# Mutational analysis of a minibinder against the acetolactate synthase small subunit

The target was the small, regulatory subunit of acetolactate synthase from Actinomycetota. Its binding site was a mostly helical surface combining alanine, leucine and valine side chains with charged and polar ones.

Target sequence: MSAHTISVRLENRPGALARVSQLFSRRGYNIQSLAVGPTERPDISRLTLRVDCSEHSLEQIEKQMHKLVNVLRVTELRPDEAVERELALITVSVATDRRAELVALSQVAGAQVADIGRDAITFEFVGRPDQVEAFEELVRPYGVRELVRTGRVGLRRPSATARGAQPSVNV

Starting minibinder, 80 residues: GRIERIQESWVFAMRVQAKQAYRSNESEQAFLNLYEKFRQVGLDFFEGEGLSMKDYEKVMAAIEKAFNEYFNLYLAEQAQ

Here is the predicted structure of the unmutated complex.
């Protein structure tokens, strides 16, 4: 797989995110998605990046990220070691005679109705990125009017074994 | 007609979600939950729309076929 997820802890200071963006622009790193928000520490933000590594290795990208002054930690989130989630809002055009079946389809997909208009329904979907994409594919035949995705956020699983550490009490 | 359109939409939805579950190496329970969700939501929809249970069974047979396209691949891989 050429795309990887990187979790970056940043000092919550002006300019921190800009320096990350400038690094990626200068180096030509292809960001597929970026999500940033606060953490349990008020002085630290977490940045979740999905990066295409087909032309630049993950190791190179991580090394360059570590050089930035406000970057405190850079960690790859592997799919089997992380909980990843994304929210999407999708507005789907719907003819009157197809509304009930569209709502039923959204129920099987696990989407929520966020709003119902005269000729469209806005759905909210929360799930893994691949599940978000599956929902997009499911509603596409009806006509997607607008779509917005947050990009994934991720945390390393509490159940995952620490890299480079020997378990002391785990089985 | 209406039943054919419903069937096409629901079969497509099952195929999309079963493919996603297979490509993501989901658990067997996740596949079974997916099928059960279609069954129950489908039953509620047909009852709510006043559609015949004969038509529901026909649609669910088609859905089951789409489900099995990926579930059988999953089971074969787990047996290795």
């Amino acid at each position: 797989m050429s795309a990887h997820t990187i979790s970056v802890r940043l000092e919550n200071r002006p300019g921190a995110l800009a320096r990350v963006s400038q690094l990626f622009s200068r180096r030509g790193y292809n960001i597929q998605s970026l999500a940033v928000g606060p953490t349990e520490r008020p002085d630290i933000s977490r940045l979740t990046l999905r990066v295409d590594c087909s032309e630049h290795s993950l190791e190179q990208i991580e090394k360059q990220m570590h050089k930035l002054v406000n970057v405190l930690r850079v960690t790859e989130l592997r799919p089997d070691e992380a909980v990843e989630r994304e929210l999407a809002l999708i507005t789907v055009s719907v003819a009157t005679d197809r509304r009930a079946e569209l709502v039923a389809l959204s129920q099987v997909a696990g989407a929520q109705v966020a709003d119902i208009g005269r000729d469209a329904i806005t759905f909210e979907f929360v799930g893994r990125p691949d599940q978000v994409e599956a929902f997009e594919e499911l509603v596409r035949p009806y006509g997607v009017r607008e779509l917005v995705r947050t990009g994934r956020v991720g945390l390393r699983r509490p159940s995952a074994t620490a890299r480079g550490a020997q378990p002391s009490v785990n089985v | 007609g209406r039943i054919e359109r419903i069937q096409e939409s629901w079969v497509f939805a099952m195929r999309v979600q079963a493919k996603q579950a297979y490509r993501s190496n989901e658990s067997e329970q996740a596949f079974l939950n997916l099928y059960e969700k279609f069954r129950q939501v489908g039953l509620d929809f047909f009852e709510g729309e006043g559609l015949s249970m004969k038509d529901y069974e026909k649609v669910m047979a088609a859905i089951e076929k789409a489900f099995n396209e990926y579930f059988n691949l999953y089971l074969a891989e787990q047996a290795q």

Nothing was tested at the bench, and all structures and effects on binding were model predictions.

The site spanned target residues Asp97 to Ala109 and Arg128 to Tyr142; all residues numbered 80 or below belong to the binder. Binder helix 1 lay across both stretches, helix 2 lay along the first, and the loop between them reached Arg128. Each mutant was made from the best design so far and compared with it.

(1) The double mutant p.Ser9Phe/p.Val16Phe ranked far lower than the starting design. In helix 1, Ser9 had only grazed target Arg98, Glu101, Leu105 and Tyr142, whereas Phe9 lay against Pro141 and Tyr142. Phe16 kept the valine's contact with Ala134 but not with Glu137. Binder Phe12 also lost Pro141, and Gln20 lost its hydrogen bond and packing with Asp130. The added bulk may have displaced the helix, although neither mutation was tested alone.

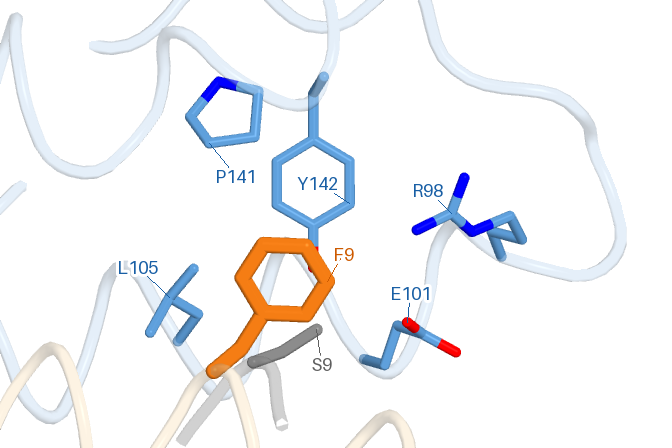
The p.Ser9Phe mutation, with the old side chain in gray, the new one in orange and target Arg98, Glu101, Leu105, Pro141 and Tyr142 in blue. These views use one predicted model apiece and draw its polar contacts as dashes; the text counts only contacts that most of the models share.

(2) The mutation p.Trp10Phe was predicted to improve binding greatly and was carried forward. The helix 1 tryptophan had covered target Ala104, Leu105 and Val108, while phenylalanine rested only on Leu105. Binder Gln17 gained contact with Ala109 and Leu138, and Gln20 stopped packing against Asp130. The smaller ring may have let the helix settle more closely onto the hydrophobic surface.

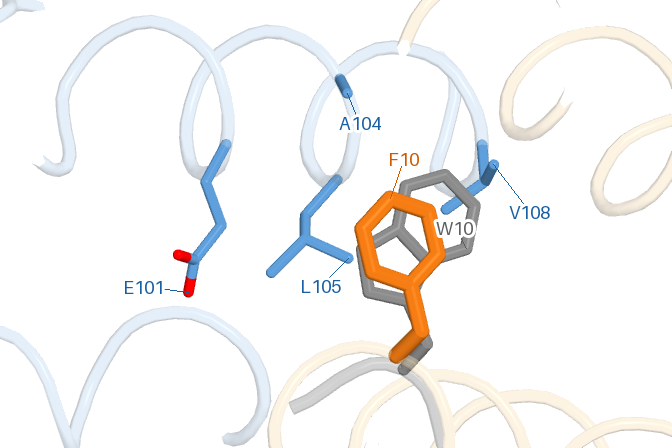
The p.Trp10Phe mutation beside target Glu101, Ala104, Leu105 and Val108.

(3) The mutant p.Phe12His/p.Gln17Leu outperformed the best design so far in silico, and both helix 1 mutations were kept. His12 preserved the phenylalanine's contacts with target Leu138 and Pro141 and exchanged packing against Glu137 for a hydrogen bond to its backbone. Leu17 added Val108 to the glutamine's contacts with Ala109 and Leu138, and binder Ser9 gained a hydrogen bond to Tyr142. The benefit could have come from the polar ring, from leucine's match to nonpolar neighbors, or from both.

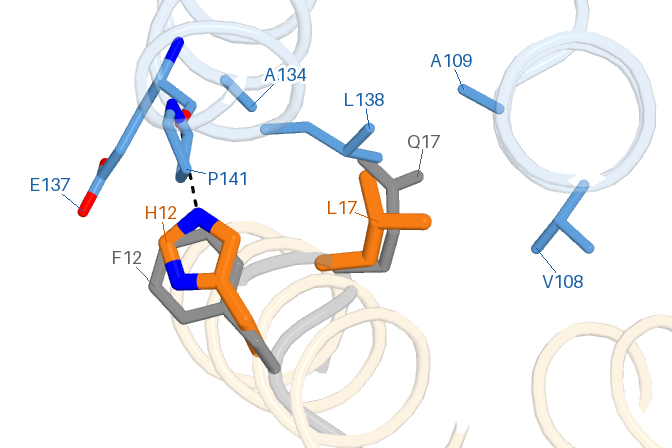
The p.Phe12His/p.Gln17Leu mutations with target Val108, Ala109, Ala134, Glu137, Leu138 and Pro141.

(4) For p.Ser9Lys/p.Lys37Tyr, the predicted effect was strongly negative. Ser9 had been hydrogen-bonded to target Arg98, Glu101 and Tyr142, but Lys9 lay against Pro141 and Tyr142, as Phe9 had. In helix 2, Tyr37 touched Val108 just as the lysine had. Limited room at position 9 was a plausible cause, though the tyrosine could have contributed.

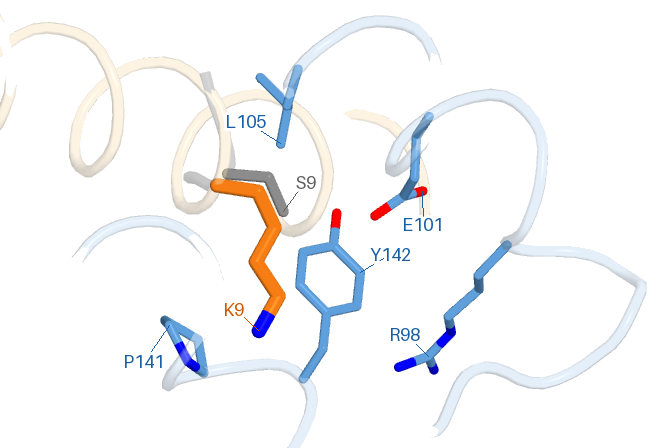
The p.Ser9Lys mutation among target Arg98, Glu101, Leu105, Pro141 and Tyr142.

(5) The mutation p.Phe45Ile was predicted to be very harmful. In helix 2, Phe45 had spanned target Ala100, Glu101 and Ala104. Isoleucine kept the alanines but lost Glu101, and a new contact between binder Ala13 and Leu105 did not compensate. A shorter, branched side chain probably covered this surface less well than a flat ring.

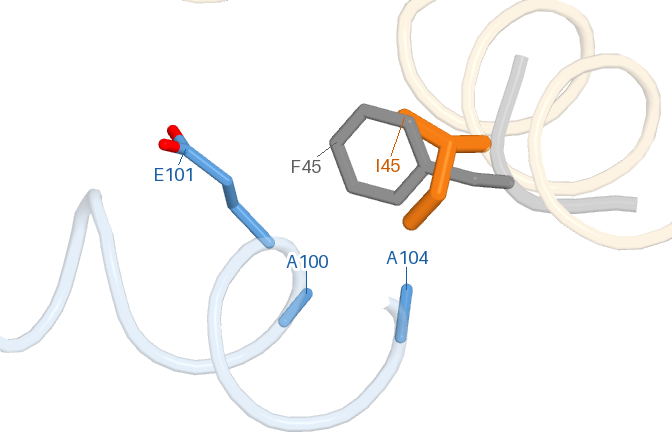
The p.Phe45Ile mutation with target Ala100, Glu101 and Ala104.

(6) With p.His12Val, the design ranked lower. Valine made no stable target contact, giving up the histidine's hydrogen bond to the Glu137 backbone and its packing against Leu138 and Pro141. The bond from binder Ser9 to Tyr142 also disappeared. Valine appeared too short for a gap that both histidine and phenylalanine had bridged.

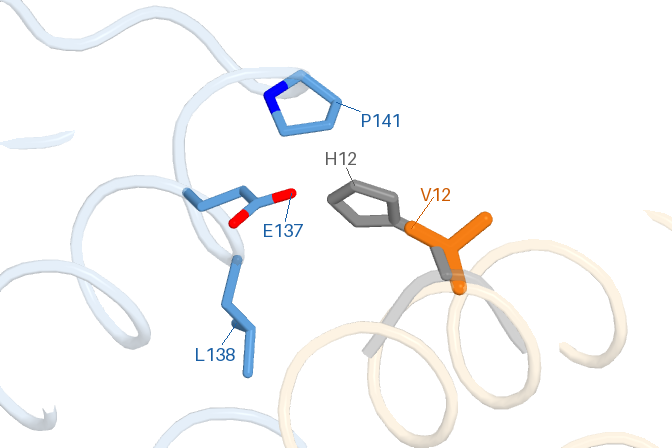
The p.His12Val mutation beside target Glu137, Leu138 and Pro141.

(7) The helix 2 mutant p.Phe45Arg/p.Glu49Arg underperformed by a wide margin in silico. Arg45 retained target Ala104 but lost Ala100 and Glu101, while Arg49 lacked even the glutamate's faint contact with Ala100. Together with p.Phe45Ile, this suggested that losing the ring was costly, although the effect of Arg49 was not isolated.

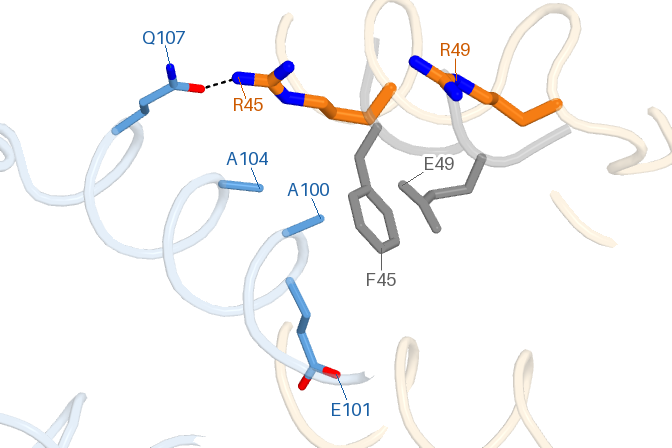
The p.Phe45Arg/p.Glu49Arg mutations with target Ala100, Glu101, Ala104 and Gln107.

(8) The pair p.Glu26Ser/p.Leu34Phe was predicted to impair binding. In the loop, Glu26 had formed a salt bridge with target Arg128 while lying near the like-charged Asp130; serine engaged neither. In helix 2, Leu34 had made no lasting target contact, and Phe34 merely brushed Val108. Binder Ala13 gained Leu105, but the hydrogen bonds from Ser9 to Tyr142 and from Ser24 to Asp130 were lost. The missing salt bridge offered one explanation and the added bulk at position 34 another.

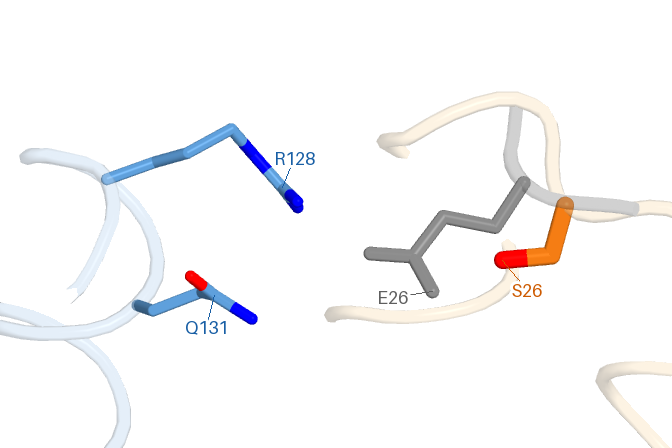
The p.Glu26Ser mutation near target Arg128 and Gln131.

(9) The single mutant p.Ile6Glu ranked far lower. The helix 1 isoleucine had made only marginal contact with target Glu101, and glutamate placed a negative charge beside that acidic residue. Binder Ser9 lost its bond to Tyr142, and His12 lost both its bond to the Glu137 backbone and its contact with Leu138. Charge repulsion may therefore have shifted this end of the helix.

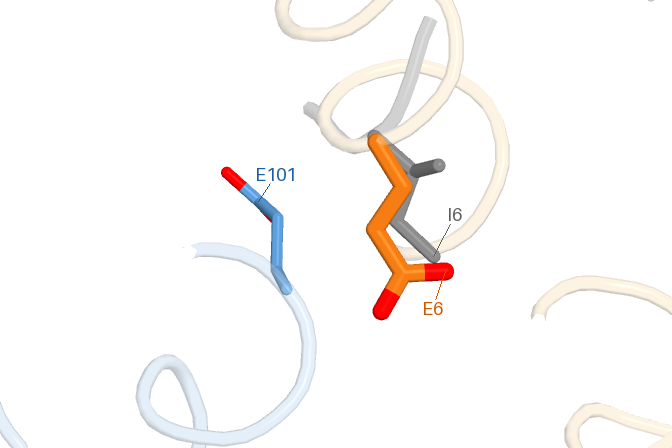
The p.Ile6Glu mutation beside target Glu101.

(10) The mutation p.Phe38Met was predicted to be helpful and became part of the best design so far. From helix 2, the phenylalanine had contacted only target Val108, whereas methionine also reached Leu105. Binder Ala13 gained contact with Leu105, and Gln20 with Gln131. The flexible, nonpolar chain probably followed this hydrophobic patch better than the rigid ring had.

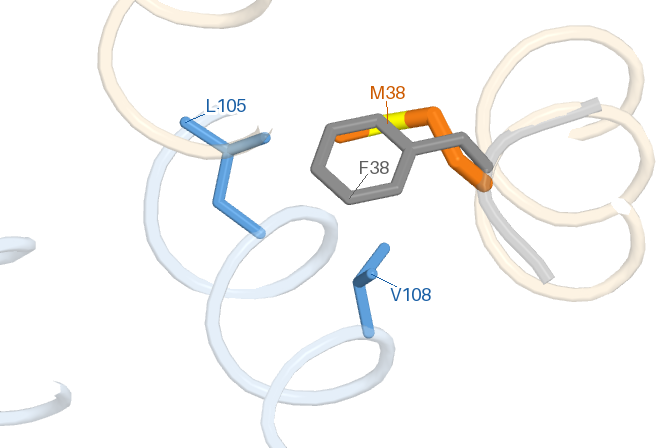
The p.Phe38Met mutation with target Leu105 and Val108.

(11) The mutation p.Ser9Ala was predicted to be harmless, but brought no clear gain and was not kept. Alanine gave up the hydrogen bonds to target Arg98, Glu101 and Tyr142 and only skimmed those residues and Leu105. Set beside the mutants carrying Phe9 or Lys9, this suggested that small size mattered more here than hydrogen bonding.

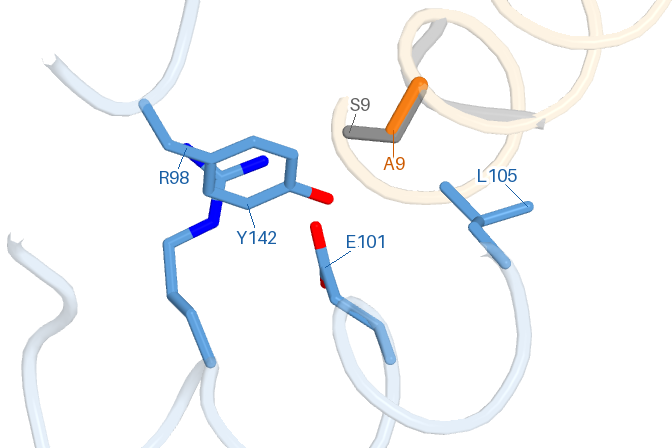
The p.Ser9Ala mutation among target Arg98, Glu101, Leu105 and Tyr142.

(12) The predicted effect of p.Leu17Ile/p.Val41Asn was negative. Ile17 kept target Ala109 and Leu138 but lost Val108, while Asn41 in helix 2 kept Val108 but lost Ala104. New hydrogen bonds, from binder Gln20 to Asp130 and from Lys37 to the Val108 backbone, apparently failed to offset the reduced nonpolar packing. Either mutation could have been responsible.

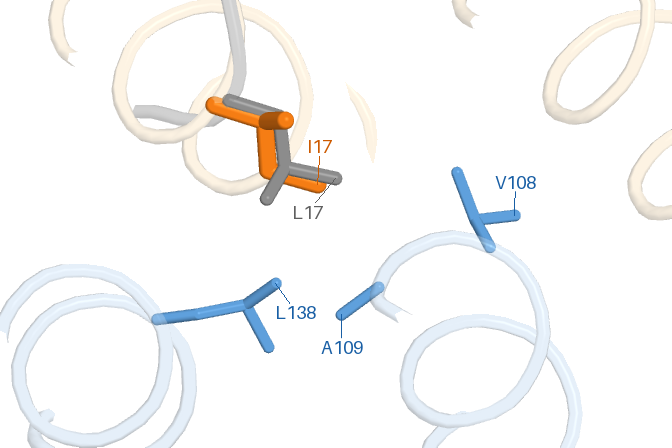
The p.Leu17Ile mutation with target Val108, Ala109 and Leu138.

(13) The mutation p.Phe10Ile was predicted to impair binding severely. Isoleucine scarcely reached target Leu105, on which the phenylalanine had rested, and binder Val41 lost contact with Val108. Since tryptophan had also ranked far below phenylalanine, position 10 seemed to need a particular size and shape as well as hydrophobicity.

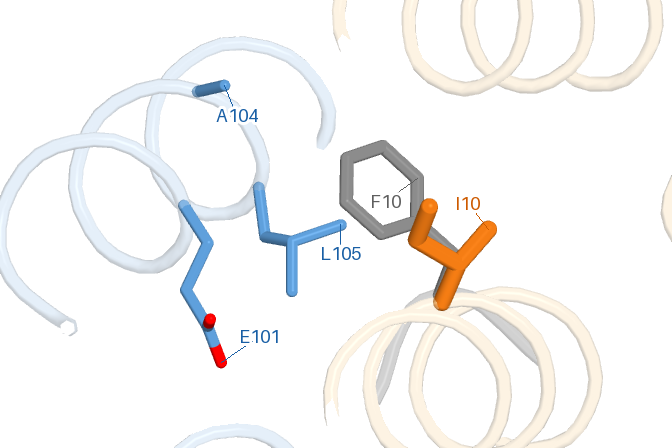
The p.Phe10Ile mutation beside target Glu101, Ala104 and Leu105.

(14) The mutant p.Glu49Phe ranked about level with the best design so far and was not retained. Phenylalanine lay against target Ala100, which the glutamate had only grazed. Extra packing at this edge of the interface appeared to add little.

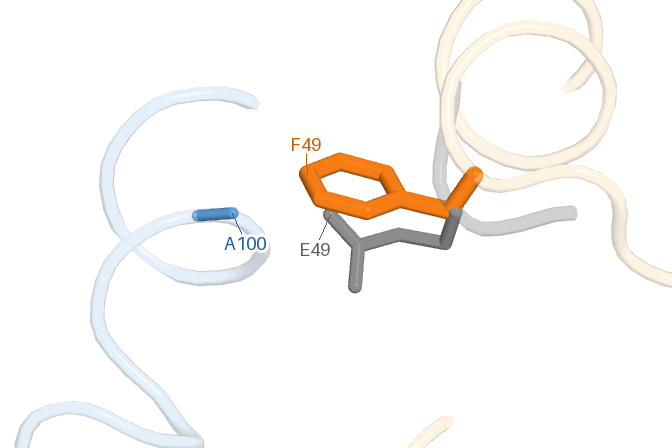
The p.Glu49Phe mutation near target Ala100.

(15) For p.Lys37Thr, the predicted effect was neutral, and Lys37 stayed. Threonine maintained the lysine's contact with target Val108, suggesting that this contact required neither a long side chain nor a positive charge.

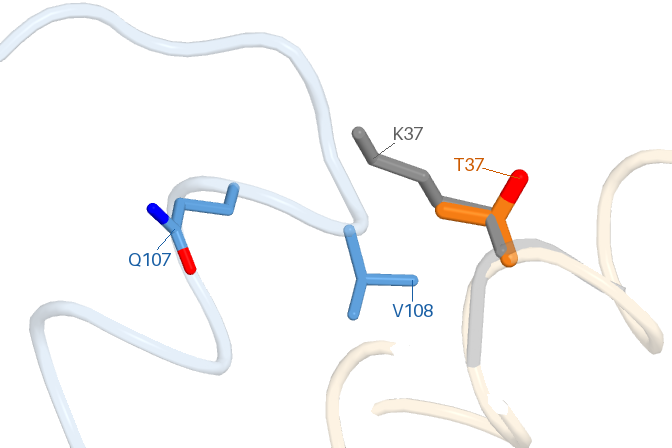
The p.Lys37Thr mutation with target Gln107 and Val108.

(16) The charge reversal p.Lys37Glu left predicted binding essentially unchanged and was not carried forward. Glutamate also rested against target Val108, and binder Val41 gained contact with Gln107. This indifference to charge was consistent with the lysine having had no salt bridge to the target.

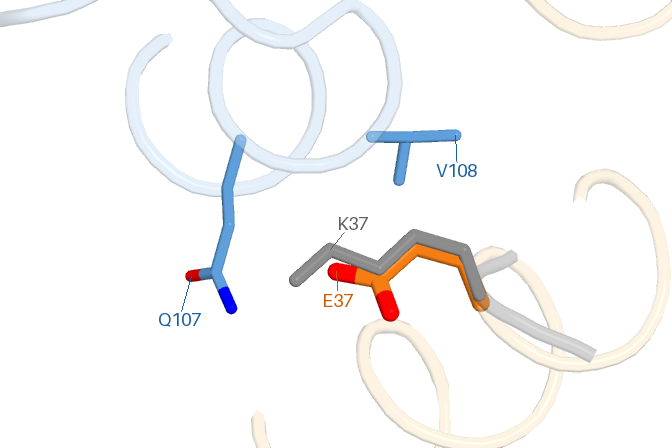
The p.Lys37Glu mutation beside target Gln107 and Val108.

(17) The helix 1 mutant p.Lys19Arg/p.Ser24Ala performed about as well as the best design so far in silico and was not kept. Arginine preserved the lysine's salt bridge with target Glu137. Ala24 lost the serine's hydrogen bond to Asp130 and only brushed that residue and Arg128, while binder Gln20 gained a bond to Asp130. The serine's bond may have been dispensable, or the other changes may have made up for it.

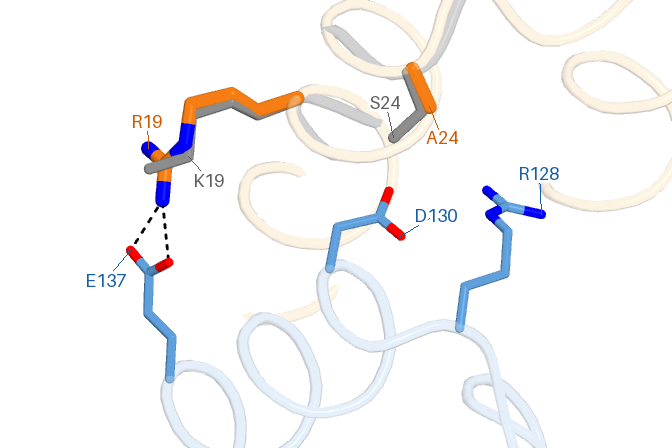
The p.Lys19Arg/p.Ser24Ala mutations with target Arg128, Asp130 and Glu137.

The best design overall was mutant 10, which carried p.Trp10Phe/p.Phe12His/p.Gln17Leu/p.Phe38Met. It ranked far higher than the starting design, and its interface was predicted with confidence.

Final sequence: GRIERIQESFVHAMRVLAKQAYRSNESEQAFLNLYEKMRQVGLDFFEGEGLSMKDYEKVMAAIEKAFNEYFNLYLAEQAQ

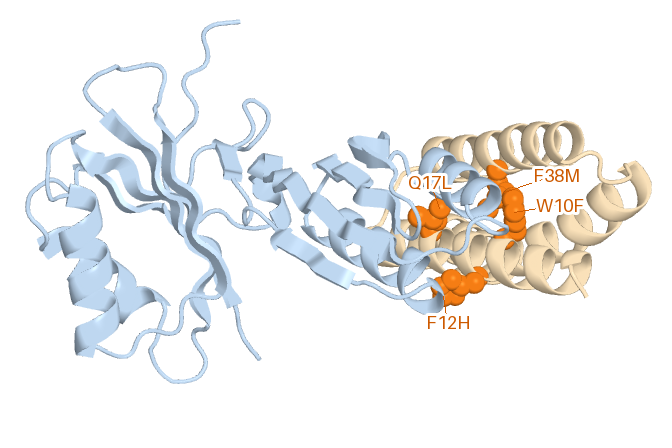
The final complex, with the target in pale blue, the binder in pale orange and the side chains that differ from the start as orange spheres.

Overall, the predictions favored a binder that covered target Leu105, Val108 and Leu138 with closely fitting nonpolar side chains. They preferred phenylalanine to tryptophan or isoleucine at binder position 10, flexible methionine at 38, and a phenylalanine ring at 45 across Ala100, Glu101 and Ala104. At 12 they favored a ring able to reach Leu138 and Pro141, with histidine also bonding to the Glu137 backbone. Leucine at 17, valine at 41 and a glutamate at 26 paired with Arg128 were supported only by double mutants.

Position 9 accepted small serine or alanine. Position 37 tolerated threonine or glutamate, 49 tolerated phenylalanine, and Arg19 and Ala24 were tolerated together. The predictions argued against a negative charge at 6 beside Glu101, against short branched replacements for the rings at 10, 12 and 45, and, less certainly, against bulky side chains at 9 and 16.